# Shaping a minibinder against a Bacillota ANTAR domain-containing protein

A lysine on a β-strand gives this site its character, offering a partner both a charged tip and a hydrogen bond. Around it, helices and loops of the target, an ANTAR domain-containing protein from Bacillota, present small residues, leucines and arginines. Every structure and outcome here is a model's prediction, plausible but untested by experiment.

Target sequence: METALIVSSTDAGIKALFGLLKDLHLSDVQFAMNSGEARRRLAGQSYDLAVINTPLRDEFGNDLACRIAETTLAGVVLLVKAEHAAQIDAKVQPSGVFVLEKPVSRSMFQYTVRMMDAMEHRLRLLKRENKRLQGKIEEIRLVDRAKLVLMECLKMSEESAHYYIEHQAMNMRCTKTEIAQSVIRTYKN

Starting binder, 66 residues: SDQDFFDAIVLAFDAEDEDADGLRIIFAPVMAEARAEGGVSEAEIVRRARARYDEYKRNGGKLPPN

The binder's first helix lies against the target's Ala12, Gly13, Ala16 and Leu17, and its Leu11 backbone hydrogen-bonds to that lysine, Lys102. Binder Asp4, Asp14 and Glu16 form salt bridges. Each variant is built on the current lead and compared with it, beginning with the starting design.

## p.Phe5Glu+p.Ala12Phe+p.Ala28Leu

Binder Ala12 rests on the target's Lys102 and Pro103, while Phe5 and Ala28 make no lasting contact. Predicted binding is greatly reduced, and the model cannot place the binder reliably. The new ring may crowd the interface, or losing Phe5 may unsettle the binder itself.

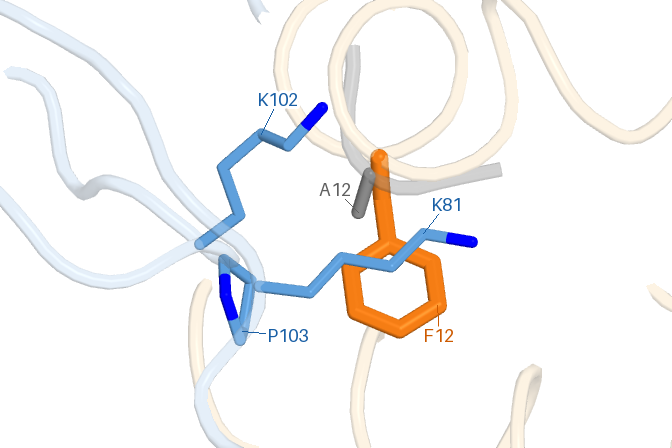
p.Ala12Phe beside target Lys81, Lys102 and Pro103, with the old side chain gray, the new one orange and target residues blue. Each close-up shows one of several predicted models, with close polar atoms joined by dashes; the text counts only contacts that most of the models share.

## p.Ala8Leu+p.Leu11Val+p.Asp14Val

Binder Ala8 grazes target Pro103 and Val104, Leu11 sits against Gly13, Ala16, Leu17 and Asn53, and Asp14 pairs with Lys81 and Lys102. Computed binding goes down sharply, with no dependable pose. Valine cannot engage the lysines as aspartate does, which may contribute.

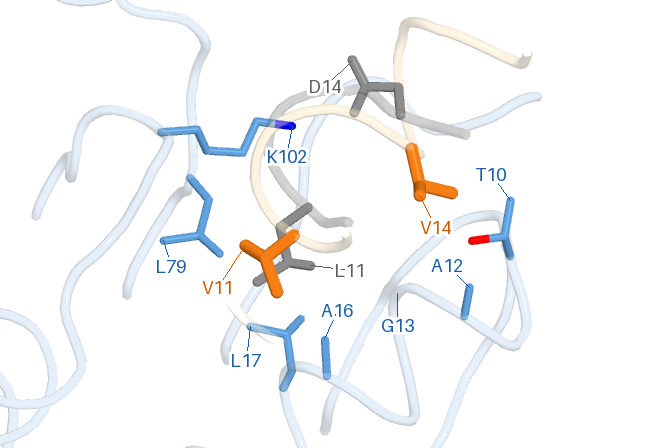
p.Leu11Val and p.Asp14Val with target Ala16, Leu17 and Lys102.

## p.Ala8Leu

Here only binder Ala8, with its light touch on target Pro103 and Val104, is replaced. Predicted affinity decreases and the docking becomes uncertain. The starting interface apparently does not accommodate the larger side chain.

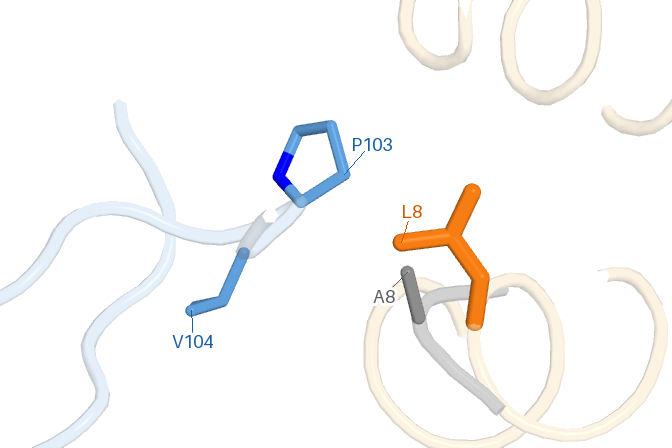
p.Ala8Leu near target Pro103 and Val104.

## p.Ala8Lys+p.Leu11Met+p.Asp14Asn

These replacements alter binder Ala8 beside target Val104, Leu11 against Leu17, and Asp14 between the lysines. The variant is expected to be a much weaker binder and finds no settled position. Adding a positive charge and removing a negative one may be unwelcome near these basic target residues.

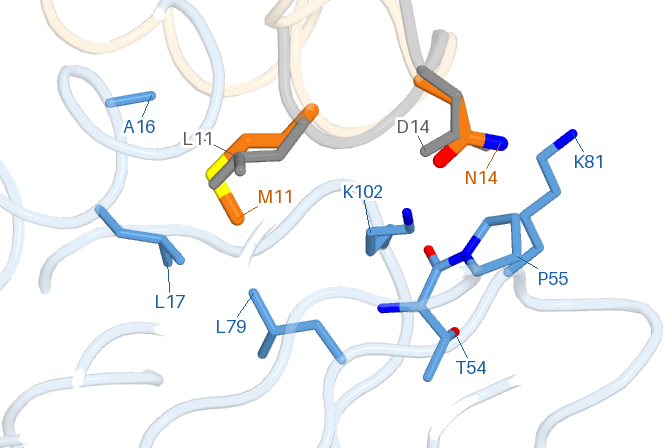
p.Leu11Met and p.Asp14Asn, laid onto the earlier pose, with target Leu17, Lys81 and Lys102.

## p.Ala20Glu

Ala20, in the binder's second helix, just brushes target Ala12. Predicted binding is reduced, and no trustworthy pose emerges. A carboxylate may sit poorly by this small nonpolar residue, with target Asp11 next in the chain.

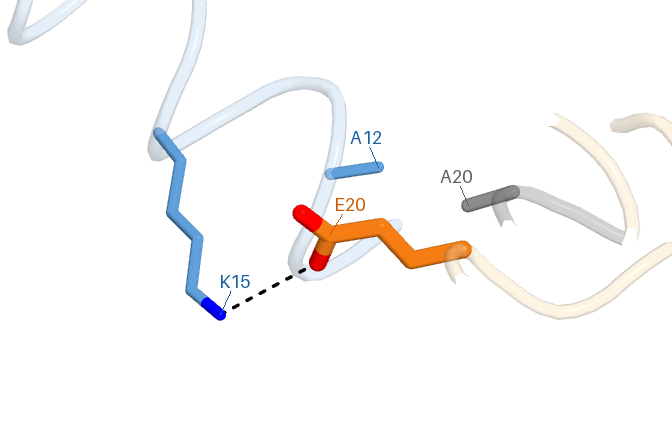
p.Ala20Glu near target Ala12 and Lys15.

## p.Ala8Ile+p.Leu11Phe+p.Asp14Lys

Binder Ala8, near target Pro103, and Leu11, against Gly13 and Ala16, both grow, while lysine-paired Asp14 reverses its charge. Predicted affinity decreases steeply, leaving the binder's placement unresolved. Crowding and repulsion from the target's lysines are both plausible causes.

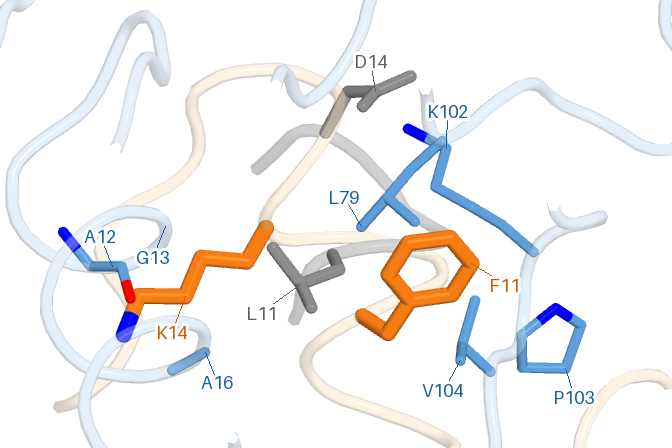
p.Leu11Phe and p.Asp14Lys, laid onto the earlier pose, with target Gly13, Ala16 and Lys102.

## p.Ala20Val

Binder Ala20, at the fringe of target Ala12, now takes a branched nonpolar side chain. Computed binding goes up, and this becomes the current lead. The contacts do not explain why: Val20 still only skims Ala12, binder Val10 leaves target Ala16, and binder Arg50 approaches the like-charged target Lys81.

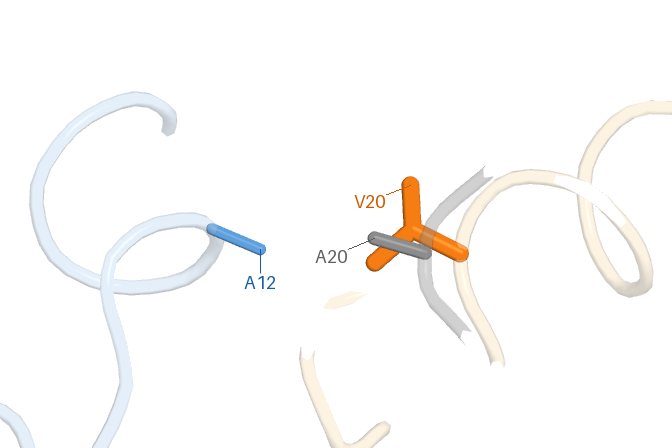
p.Ala20Val beside target Ala12.

## p.Asp7Asn+p.Val10Ile+p.Leu11Val

In the current lead, binder Asp7 touches target Ala16, Val10 touches Ala12, and Leu11 spans Gly13, Ala16, Leu17 and Asn53. Predicted binding is improved, and all three replacements are carried forward.

Asn7 reaches target Leu20 as well as Ala16, and Ile10 covers both Ala12 and Ala16. Val11 packs only against Leu17 but keeps the backbone hydrogen bond to Lys102, while the backbone of binder Ala15 gains one to target Thr10. A shorter residue at 11 with a longer one at 10 may seat the helix better, though no replacement can be credited alone.

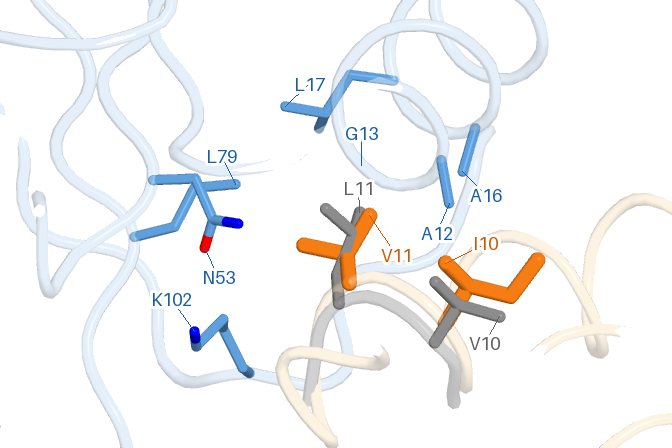
p.Leu11Val and p.Val10Ile with target Ala12, Ala16, Leu17 and Lys102.

## p.Asp4Glu+p.Ile9Leu+p.Asp14Asn

Binder Asp4 lies against target Arg106 in a salt bridge, Ile9 has no steady partner, and Asp14 pairs with Lys81 and Lys102. Computed binding goes down a long way.

The binder shifts. Glu4 keeps the salt bridge without the packing, and Asn14 hydrogen-bonds to target Asn53 and the Pro55 backbone. Binder Asn7 leaves Leu20, Ile10 leaves Ala16, and Asp17 loses its hydrogen bond to the target's Asp11 backbone. This looser seating probably outweighs the new bonds.

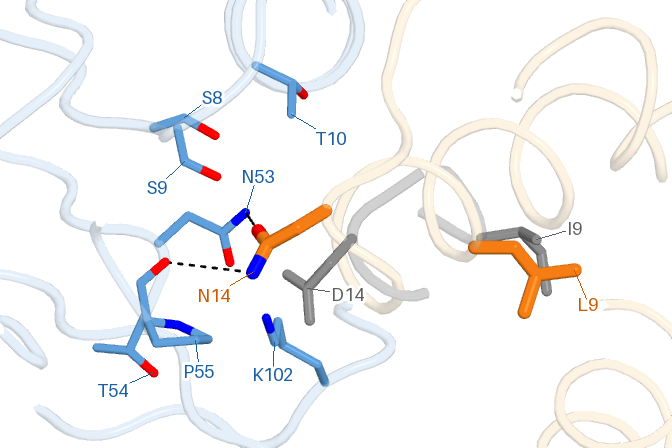
p.Asp14Asn and p.Ile9Leu with target Asn53, Pro55 and Lys102.

## p.Phe5Leu+p.Ile9Leu+p.Asp14Asn

Neither binder Phe5 nor Ile9 steadily contacts the target, whereas Asp14 holds its lysine salt bridges. A weaker binder is expected.

Asn14 hydrogen-bonds to target Ser9, Asn53 and the Pro55 backbone, and the binder's Val11 backbone bonds to Asn53. Both new leucines stay out of the interface. The lost salt bridges may matter, but so may packing within the binder, since this variant and the previous one both replace Ile9.

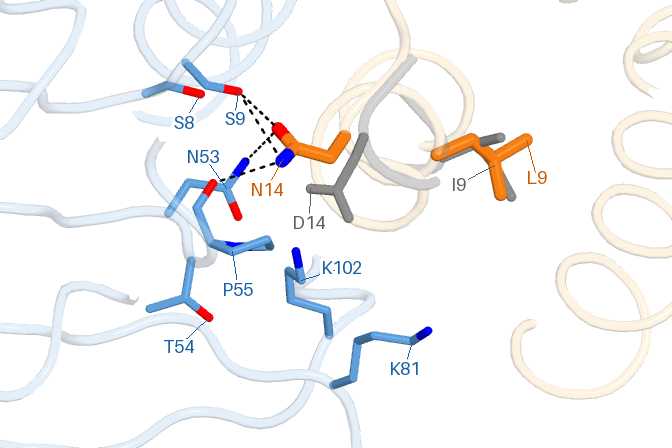
p.Asp14Asn and p.Ile9Leu with target Ser9, Asn53, Pro55 and Lys81.

## p.Ala8Leu+p.Asp14Asn+p.Pro29Ala

Binder Ala8 now lightly touches target Leu20, Pro103 and Val104. Asp14 still pairs with the lysines, and Pro29, in the second helix, has no regular target contact. Predicted affinity increases, making this the current lead.

Leu8 nestles among target Leu20, Val104, Arg106 and Phe109. Asn14 and the Val11 backbone hydrogen-bond to Asn53, and binder Phe5 meets Arg106. Binder Asp4 gains Leu20 but gives up its salt bridge, and Ala12 leaves Lys102.

Burying leucine in this largely nonpolar patch is an attractive explanation, yet p.Ala8Leu alone reduced predicted binding in the starting design. Its value presumably depends on the other replacements, perhaps including the shorter Val11. Ala29 remains outside the interface and might help by regularizing its helix.

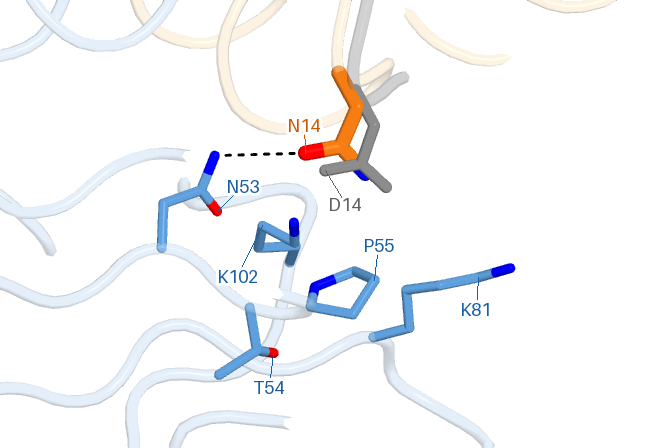
p.Asp14Asn with target Asn53, Lys81 and Lys102.

## p.Phe5Ile+p.Val11Asp+p.Ala12Glu

Binder Phe5 leans on target Arg106, Val11 on Leu17 and Asn53, and Ala12 on Pro103. Predicted binding is severely reduced, without a credible pose. Pressing carboxylates against leucine and proline would likely strip their water with little compensation.

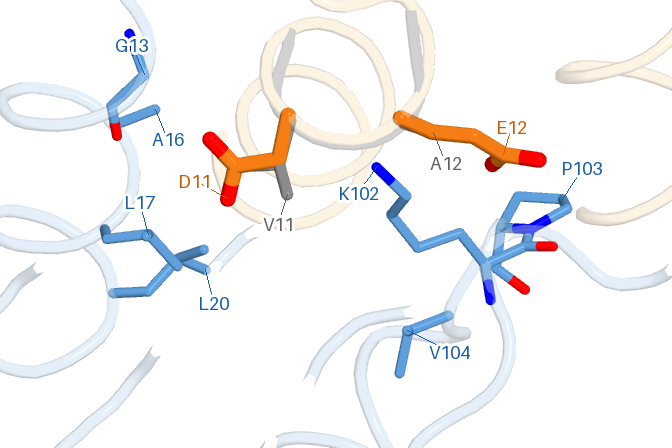
p.Val11Asp and p.Ala12Glu, laid onto the earlier pose, with target Leu17, Lys102 and Pro103.

## p.Phe5Leu+p.Asn7Asp+p.Val11Ala

The residues replaced are binder Phe5 on target Arg106, Asn7 on Ala16 and Leu20, and Val11 on Leu17 and Asn53. This is expected to be a far weaker binder.

Leu5 loses Arg106, Asp7 loses Leu20, and Ala11 retains Leu17 and the backbone hydrogen bonds. Binder Leu8 trades Phe109 for Ser105, and Glu42, in the third helix, loses its contacts with Ser105 and the Arg106 backbone. Binder Asp4 regains its salt bridge, which apparently cannot offset the thinner packing.

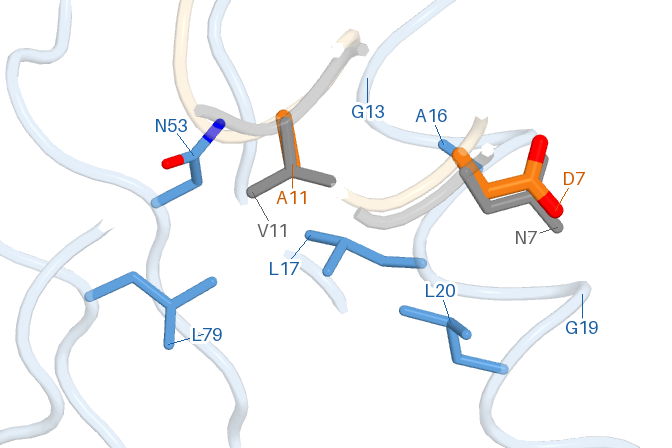
p.Val11Ala and p.Asn7Asp with target Ala16, Leu17 and Leu20.

## p.Ala12Phe

Binder Ala12, which sits against target Pro103, is replaced alone. Computed binding goes down.

Phe12 touches Lys102, Pro103 and Val104, but binder Asp4 comes off Arg106, Leu8 off Val104 and Glu42 off Ser105, while Arg50 nears target Lys81. The ring seems to act as a wedge, gaining local contact at the expense of the wider fit.

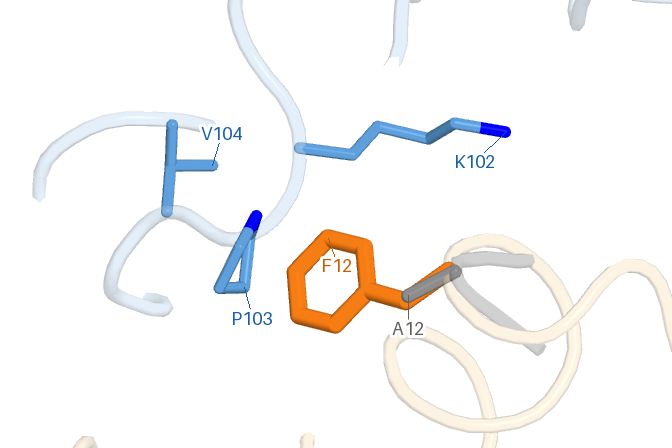
p.Ala12Phe against target Lys102, Pro103 and Val104.

## p.Ser1Gly+p.Phe5Glu+p.Asn7Asp

Binder Ser1 glances off target Arg106, Phe5 packs against it, and Asn7 lies on Ala16 and Leu20. Predicted affinity decreases markedly, and the model settles on no clear arrangement. Glutamate could in principle pair with the arginine, but losing the ring and placing charge beside Leu20 may cost more.

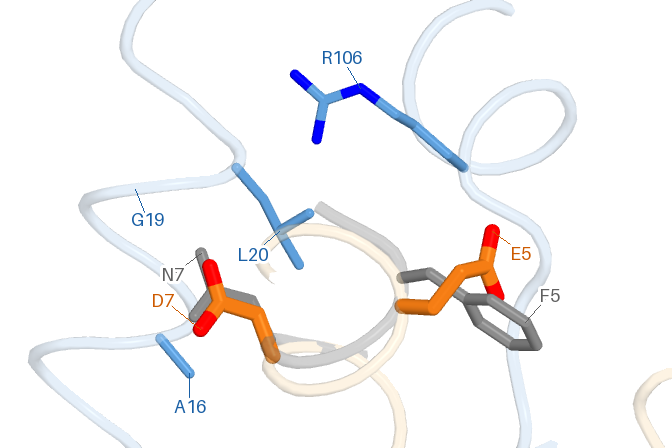
p.Asn7Asp and p.Phe5Glu with target Ala16, Leu20 and Arg106.

## The resulting design

The best design overall carries p.Asp7Asn+p.Ala8Leu+p.Val10Ile+p.Leu11Val+p.Asp14Asn+p.Ala20Val+p.Pro29Ala. Its interface is modelled with confidence, and its predicted binding is greatly improved over the start.

Final sequence: SDQDFFNLIIVAFNAEDEDVDGLRIIFAAVMAEARAEGGVSEAEIVRRARARYDEYKRNGGKLPPN

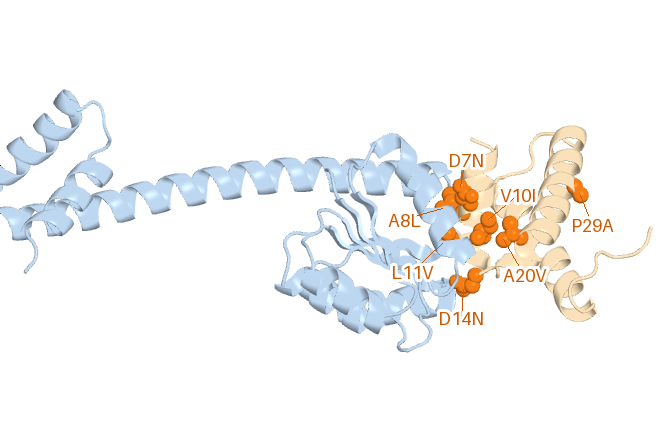
The final complex, with the target pale blue, the binder pale orange and side chains that differ from the start as orange spheres.

## What the target wants from a binder

The predictions favor a closely seated first helix with carefully sized nonpolar side chains. Binder Leu8 fills the patch around target Leu20, Val104 and Phe109, Ile10 covers Ala12 and Ala16, and Val11 meets Leu17 while its backbone bonds to Asn53 and Lys102. Position 12 is best kept small against Pro103. Most of these preferences emerge in combination, and Leu8 in particular depends on its surroundings.

Around this core, the model favors neutral Asn7 beside target Leu20, Asn14 bonding to Asn53, and valine at binder position 20. Target Arg106 is held by binder Asp4, aromatic Phe5 and salt-bridging Glu42. Binder Val46 rests on Pro103, Glu16 pairs with Arg57, and Asp17 bonds to the target's Ala12 backbone.

The predictions argue against phenylalanine at binder position 12 and glutamate at 20. Less directly, they discourage acids at 7, 11 and 12, and replacing Phe5 or Ile9. Extra salt bridges need not be a priority, since the best design gives up those of Asp4 and Asp14 while gaining nonpolar packing and hydrogen bonds.